The target was a Maf family protein from Kaistella sp.

Target sequence: MKILLASNSPRRKELLKALGFDFEVVSVDCDEVYPENLRVEKIAEYLSDLKADAYKNLESGEVLITADTIVALENEVLGKPKNALEAKQMLRKLSGKTHEVYTGITIRNSQKSISQTDVTHVETDDLTDQEIDFYIENYKPFDKAGA

Starting minibinder sequence: RYIRIRLESENGFNFDVTIRSGDSEEEIMERMLKEFKEEFKEKRKKAKNEDDILYLLLYIMSVIDLLALVEAFWPLV

Backbone model:
Amino acid sequence: MKILLASNSPRRKELLKALGFDFEVVSVDCDEVYPENLRVEKIAEYLSDLKADAYKNLESGEVLITADTIVALENEVLGKPKNALEAKQMLRKLSGKTHEVYTGITIRNSQKSISQTDVTHVETDDLTDQEIDFYIENYKPFDKAGA
Amino acid sequence: RYIRIRLESENGFNFDVTIRSGDSEEEIMERMLKEFKEEFKEKRKKAKNEDDILYLLLYIMSVIDLLALVEAFWPLV
Repeated sequence: MKILLASNSPRRKELLKALGFDFEVVSVDCDEVYPENLRVEKIAEYLSDLKADAYKNLESGEVLITADTIVALENEVLGKPKNALEAKQMLRKLSGKTHEVYTGITIRNSQKSISQTDVTHVETDDLTDQEIDFYIENYKPFDKAGA
Repeated sequence: RYIRIRLESENGFNFDVTIRSGDSEEEIMERMLKEFKEEFKEKRKKAKNEDDILYLLLYIMSVIDLLALVEAFWPLV
């Protein structure tokens, strides 16, 4: 069995390796577009499946893993921040609230495909602007998935 | 200061962790990795066919998602 990880996430690669897995990283070329009427909790799994469909060379003995992540607050999808200002605005919205991180995961071999959605509820304490500024300045979360 | 992270998976994996100011990130992450590695070894021993392995991989990815979120939110505490 040969594991193929179709993820550019450095964090997923590092953690899979830390859990003791041998795998090969593969690239998929996929536009991350989803139907506008798709329910928030369904988007991540849809996108994960779309990535898996884009990988055309899956052979016997290979297992493909794809995943995608969506952040939502009160059922509204939050976009990935492009800069420190957007990251700050996002953290202000999330402060003192519980938001959801949806992760779609697809595992596929040459004969079958299985998919699932994980929902993670993240409750934050109230954050001051100074705490938010410090976090963004020192950790630059807009460069990381799931920030 | 705290952040509570509660993961619920369709595969049955559930985990509820609260990280607080003063906790050691390295100790918590190391402990979680060790626990999940041991749980994985037990589940892998019970896997009898290729389908079981696919579902085992789903479990592992749920664990990875949890660990990634703990790491991402740690600097806020």

All structures and effects described here were predicted by computation, and none was checked by experiment.

## Round 1: Phe73

The first mutation put tyrosine in place of Phe73, which lay in the binder's second helix against target His99 and Val122. Compared with the starting design, predicted binding was stronger. Tyrosine kept both contacts and added a hydrogen bond to His99, probably the source of the gain. This variant became the reference.

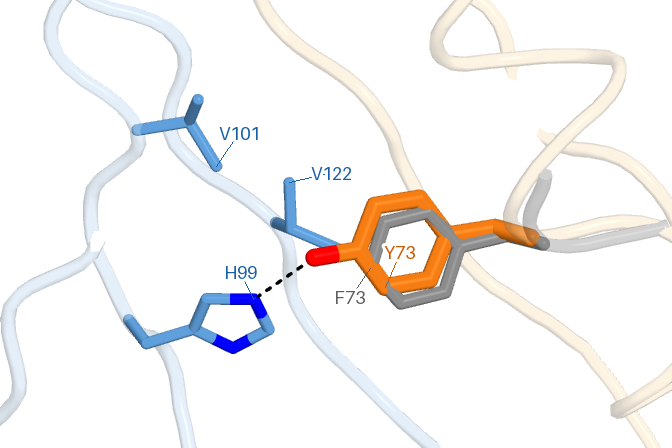
Tyrosine (new, orange) in place of Phe73 (old, gray), with target His99, Val101 and Val122 (blue). Here and below, any dashes link polar atoms that lie close in one sampled model; only those that persist from model to model count as bonds in the text.

## Round 2: Pro75

Lysine went in place of Pro75, which rested on target Tyr135 and Tyr139. Applied to the reference, the mutation was computed to be binding-neutral and was not kept. Lysine's long chain still reached both rings, and its charge seemed tolerable near target Lys144.

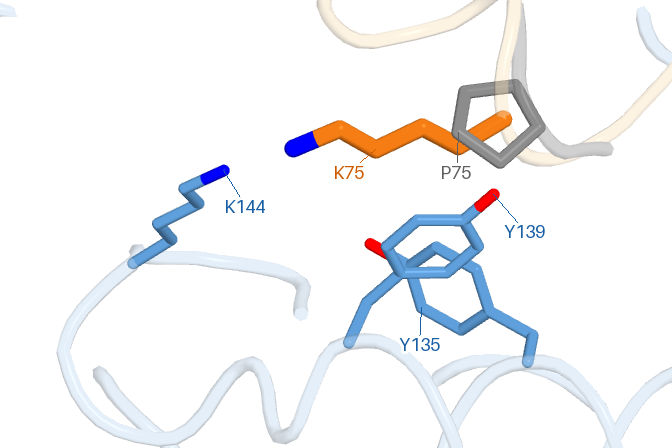
Lysine in place of Pro75, with target Tyr135, Tyr139 and Lys144.

## Round 3: Leu7

In the binder's first strand, isoleucine was tried in place of Leu7, which touched target Asp118 and Thr120. Recognition of the target was expected to continue unaltered, so leucine stayed. Isoleucine met the same residues, suggesting that either isomer fitted.

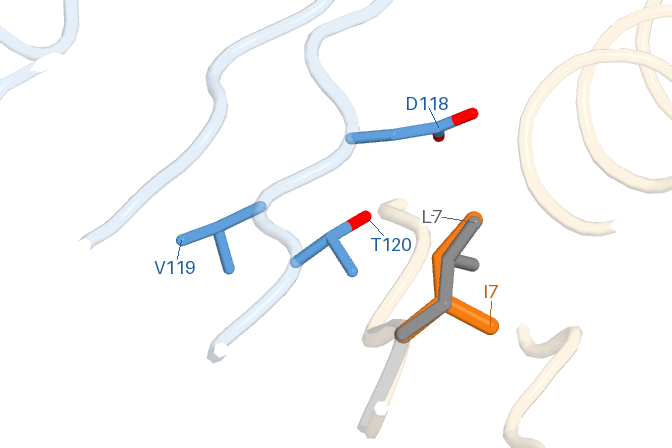
Isoleucine in place of Leu7, with target Asp118, Val119 and Thr120.

## Round 4: Leu69

Serine was put in place of Leu69, a second-helix residue lying against target Val101 and Thr120. In this binder, the mutation did not alter modelled binding and was dropped. Serine only grazed Thr120, so leucine's packing apparently contributed little.

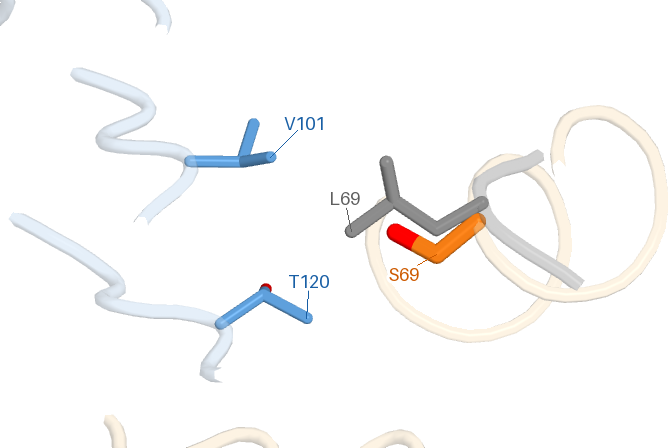
Serine in place of Leu69, with target Val101 and Thr120.

## Round 5: Met61, Asp65 and Ala72

Tyrosines went in place of Met61 and Asp65, and leucine in place of Ala72. Met61 had touched target Ile65 and Ile105, Asp65 had met target Thr103 and salt-bridged Arg12, and Ala72 had brushed target Tyr135. The trio was predicted to make the binder bind worse and was discarded.

Tyr61 additionally reached target Leu5, Arg12 and Ala67, Tyr65 traded the salt bridge for a hydrogen bond to target Thr69, and Leu72's backbone bonded to target Tyr135. Two large rings may have crowded the interface, although no mutation was isolated.

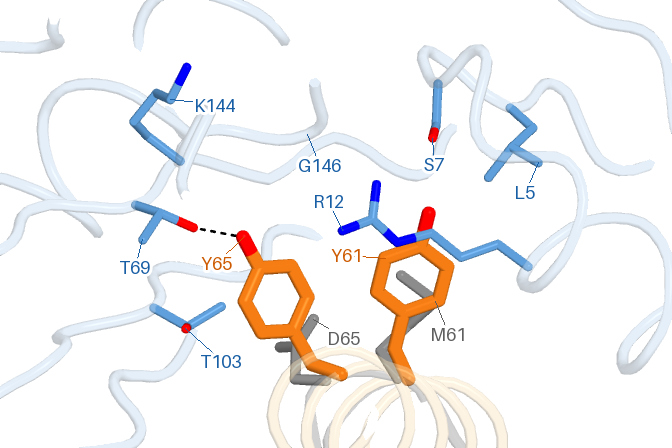
Tyrosines in place of Met61 and Asp65, with target Leu5, Ser7, Arg12, Thr69, Thr103, Lys144 and Gly146.

## Round 6: Arg1, Glu8 and Tyr73

This round put isoleucine in place of Arg1, lysine in place of Glu8 and phenylalanine in place of Tyr73. Arg1 had bonded to target Glu131 and the Asp126 backbone, Glu8 had paired backbones with target Val119, and Tyr73 had engaged target His99 and Val122. With these installed, the design was a predicted inferior binder and was set aside.

Ile1 offered only packing, against target Leu127 and Glu131, while Lys8 kept the pairing and touched target His121. Phe73 lost target His99, and this reversal of round 1 plausibly contributed.

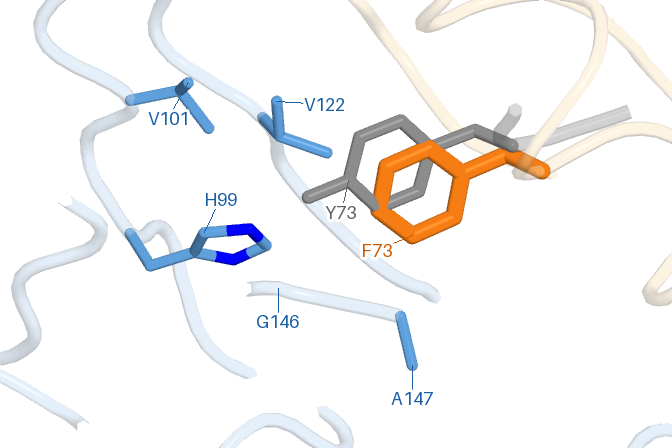
Phenylalanine in place of Tyr73, with target His99, Val101, Val122, Gly146 and Ala147.

## Round 7: Glu10

Valine went in place of Glu10, a loop residue that touched target Gln116, hydrogen-bonded to Thr117 and sat near Glu45. Against the reference, predicted binding was equivalent, and glutamate stayed. Valine retained only Gln116, so relief of charge repulsion may have offset the lost bonds.

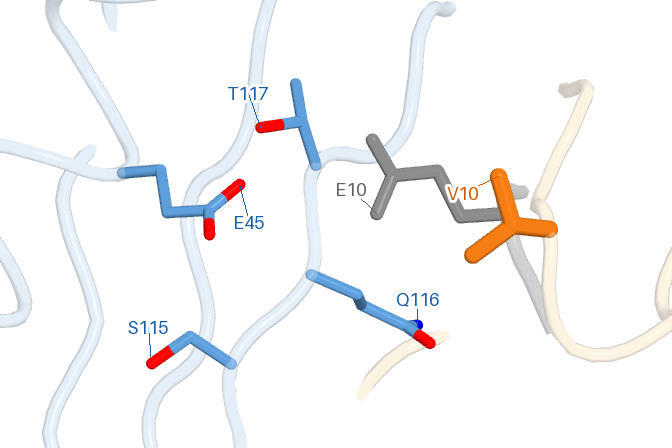
Valine in place of Glu10, with target Glu45, Ser115, Gln116 and Thr117.

## Round 8: Tyr2

Tryptophan was tried in place of Tyr2, a strand residue hydrogen-bonded to target Glu123 and Asp125. On the reference, it was modelled as neutral for binding and was not adopted. Tryptophan added packing against target Thr124 and bonded its side chain to Asp125 instead of Glu123, apparently an even exchange.

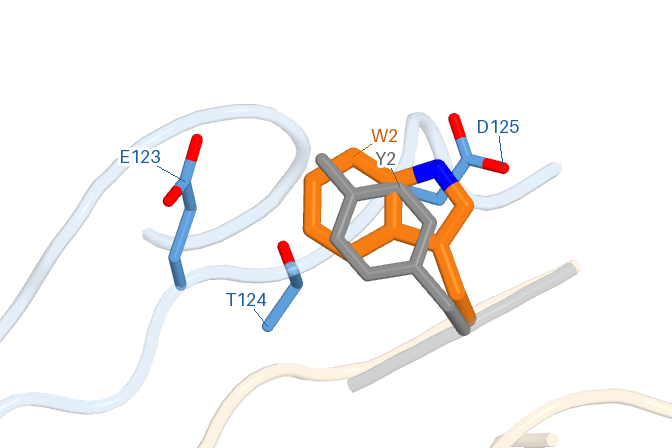
Tryptophan in place of Tyr2, with target Glu123, Thr124 and Asp125.

## Round 9: Arg4, Asn11 and Leu54

Asparagine went in place of Arg4, histidine in place of Asn11 and isoleucine in place of Leu54. Arg4 had paired backbones with target Glu123, Asn11 had hydrogen-bonded to target Gln116, and Leu54 had nestled among target Val63, Ile107, Lys112 and Ile114. Recognition was expected to deteriorate, so the reference stood.

Asn4 preserved the pairing, His11 bonded to target Gln116 through its backbone instead, and Ile54 lost target Val63. Either of the last two changes could have mattered.

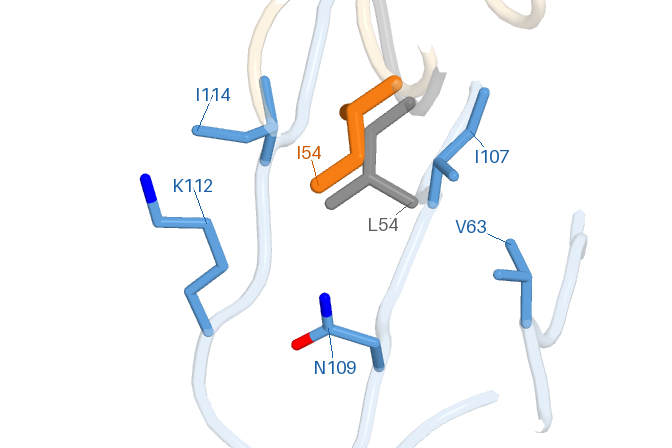
Isoleucine in place of Leu54, with target Val63, Ile107, Asn109, Lys112 and Ile114.

## Round 10: Met61

Asparagine was put in place of Met61, which leaned from the second helix onto target Ile65 and Ile105. It left computed binding about the same and was not retained. Asparagine lost Ile65 but hydrogen-bonded to target Arg12, perhaps compensating for reduced hydrophobic packing.

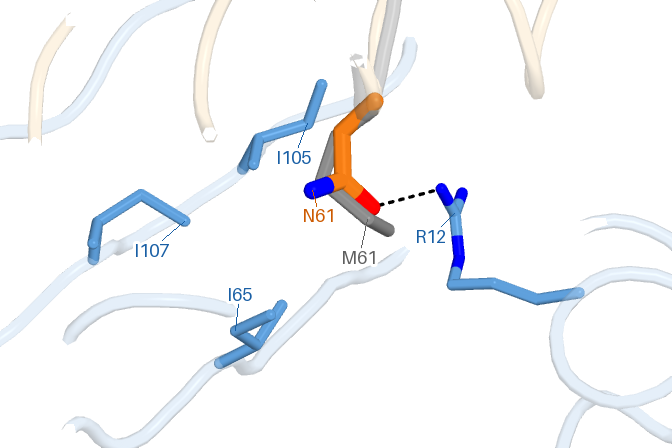
Asparagine in place of Met61, with target Arg12, Ile65, Ile105 and Ile107.

## Round 11: Glu50, Tyr73 and Leu76

The second helix received phenylalanine in place of Glu50, asparagine in place of Tyr73 and isoleucine in place of Leu76. Glu50 had skimmed target Asn109, Tyr73 had engaged target His99 and Val122, and Leu76 had touched target Leu127 and Tyr135. The combination made the modelled binder bind worse and was rejected.

Phe50 found no lasting partner, and Ile76 kept leucine's contacts. Asn73 lost target His99 and scarcely reached Val122, making it the likeliest, though unproven, cause.

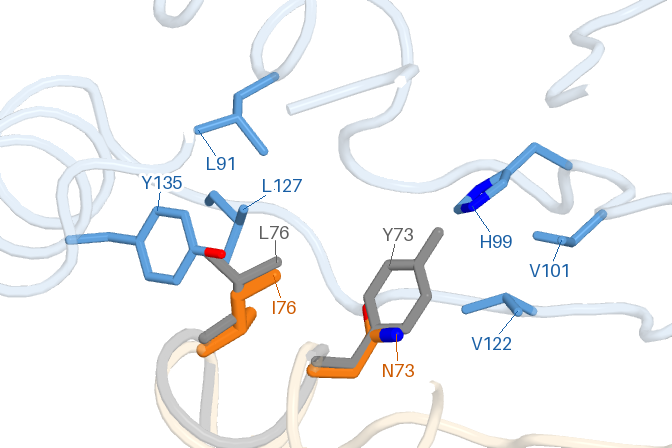
Isoleucine in place of Leu76 and asparagine in place of Tyr73, with target Leu91, His99, Val101, Val122, Leu127 and Tyr135.

## Round 12: Ile60

Valine went in place of Ile60, which rested against target Phe21. With valine installed, the design was a predicted equivalent binder, and isoleucine stayed. Valine touched target Leu19 instead, while binder Leu57 picked up Phe21, possibly covering the loss.

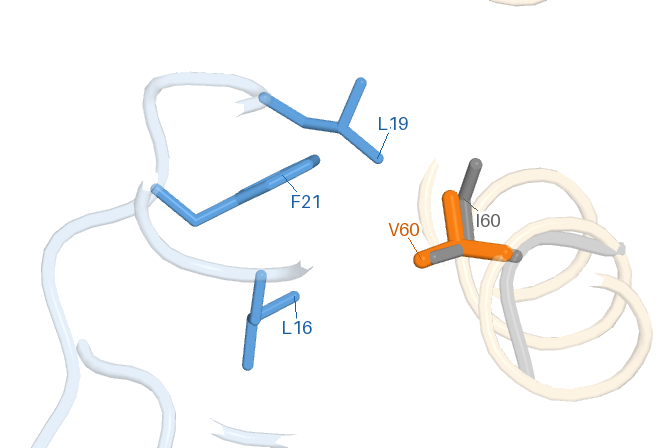
Valine in place of Ile60, with target Leu16, Leu19 and Phe21.

## Round 13: Ile64

One helical turn along, valine went in place of Ile64, which contacted target Arg12, Leu15, Leu16 and Leu19. Relative to the reference, computed binding was equivalent, and the mutation was dropped. Valine held all but Leu19, which apparently sufficed.

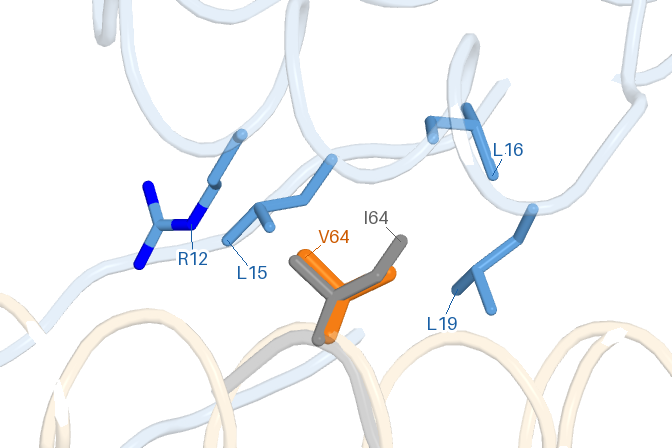
Valine in place of Ile64, with target Arg12, Leu15, Leu16 and Leu19.

## Round 14: Tyr2, Leu69 and Ala72

Tryptophan went in place of Tyr2, glutamate in place of Leu69 and histidine in place of Ala72. Tyr2 had bonded to target Glu123 and Asp125, Leu69 had touched target Val101 and Thr120, and Ala72 had brushed target Tyr135. Applied together, the mutations favored predicted binding, and this variant became the reference.

Trp2 repeated its round 8 contacts. Glu69 kept leucine's partners and salt-bridged target Lys144, while His72 leaned on that lysine and hydrogen-bonded to the target Ala147 backbone. Since tryptophan alone had been neutral, the helix mutations probably contributed.

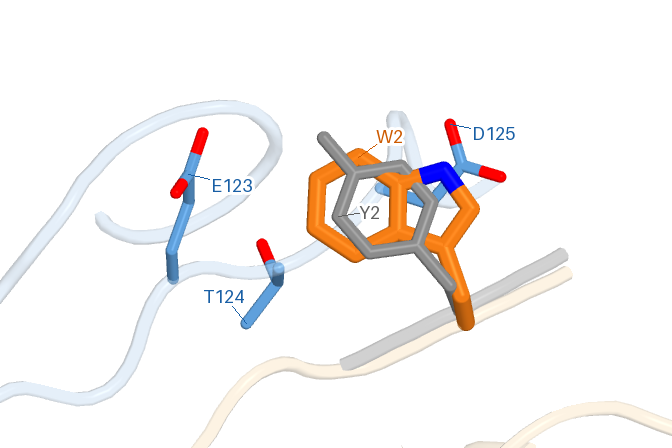
Tryptophan in place of Tyr2, with target Glu123, Thr124 and Asp125.

## Round 15: Leu54, Ala68 and Pro75

Phenylalanine went in place of Leu54, isoleucine in place of Ala68 and lysine in place of Pro75. Leu54 had touched target Val63, Ile107 and Lys112, Ala68 had met target Arg11, and Pro75 had rested on target Tyr135 and Tyr139. Recognition was expected to remain much the same, so none was kept.

Phe54 added target Arg108, Asn109 and Ile114, Ile68 shifted to target Arg12 and Leu15, and Lys75 held both tyrosines. The contacts did not explain why extra packing brought no gain.

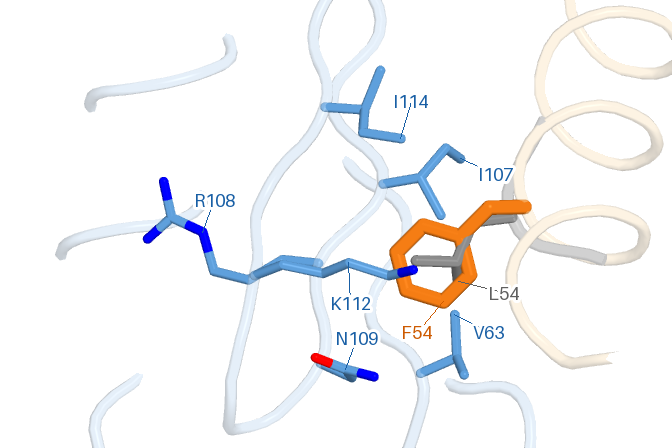
Phenylalanine in place of Leu54, with target Val63, Ile107, Arg108, Asn109, Lys112 and Ile114.

## Round 16: Glu69

Glutamine was tried in place of Glu69, which touched target Val101 and Thr120 and salt-bridged Lys144. In this binder it left predicted binding essentially unchanged, and glutamate stayed. Glutamine preserved the packing without the bridge, suggesting that the charge pair was not essential to round 14's gain.

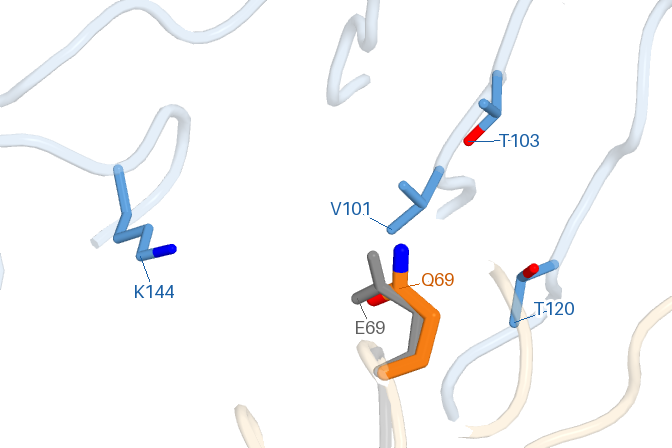
Glutamine in place of Glu69, with target Val101, Thr103, Thr120 and Lys144.

## Round 17: Arg1, Arg6 and Ile60

Lysine went in place of Arg1, and threonines in place of Arg6 and Ile60. Arg1 had bonded to target Asp125, Asp126 and Glu131, Arg6 had paired with and leaned on target His121, and Ile60 had touched target Phe21. The variant was computed to bind no differently and was not adopted.

Lys1 still salt-bridged target Glu131, Thr6 kept the backbone pairing, and Thr60 still met target Phe21, probably preserving what mattered.

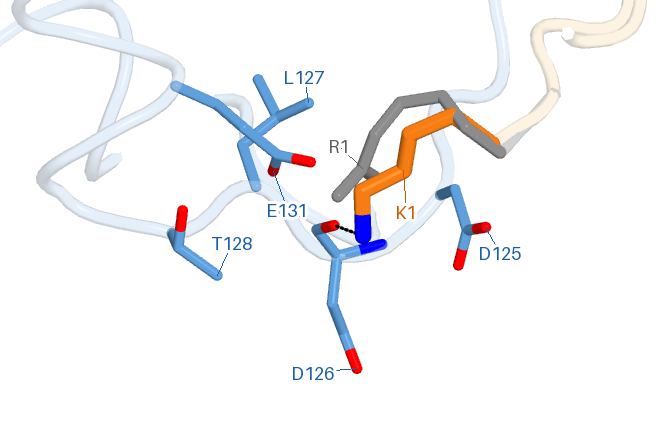
Lysine in place of Arg1, with target Asp125, Asp126, Leu127, Thr128 and Glu131.

## Round 18: Leu67

Glutamine went in place of Leu67, a second-helix residue lying against target Leu15. With it installed, the design was modelled as an inferior binder, so leucine stayed. Glutamine met target Arg11 instead, and binder Glu10 lost contacts elsewhere. Giving up the hydrophobic leucine pair was the likely cost.

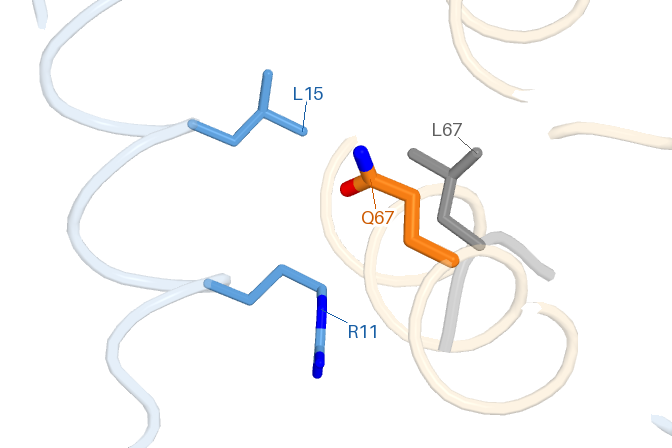
Glutamine in place of Leu67, with target Arg11 and Leu15.

## The resulting design

The best design came from round 14 and carried Trp2, Glu69, His72 and Tyr73. Its interface was confidently modelled, and it was predicted to bind better than the start.

Final sequence: RWIRIRLESENGFNFDVTIRSGDSEEEIMERMLKEFKEEFKEKRKKAKNEDDILYLLLYIMSVIDLLAEVEHYWPLV

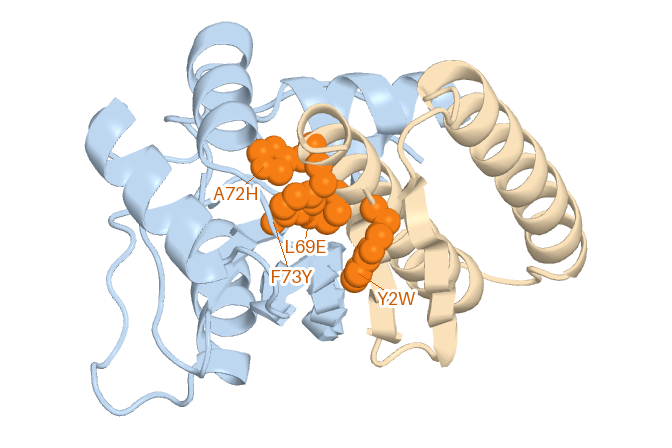
The final complex, with the target pale blue, the binder pale orange and the mutated side chains as orange spheres.

The predictions favored a binder whose first strand paired with the target backbone through positions 2, 4, 6 and 8, and whose second helix presented hydrophobic side chains at 54, 58, 64 and 67. The clearest preferences were tyrosine at 73, bonding to target His99, and leucine at 67, covering target Leu15. Histidine at 72 was favored in combination with tryptophan at 2 and glutamate or glutamine at 69. Position 1 accepted either arginine or lysine beside the target's acidic residues, while 7, 10, 60 and 75 tolerated the substitutions tried.

The predictions argued against glutamine at 67 and against removing the tyrosine at 73. Less certainly, because the mutations came in groups, they disfavored paired tyrosines at 61 and 65, an uncharged position 1, and histidine at 11 alongside isoleucine at 54.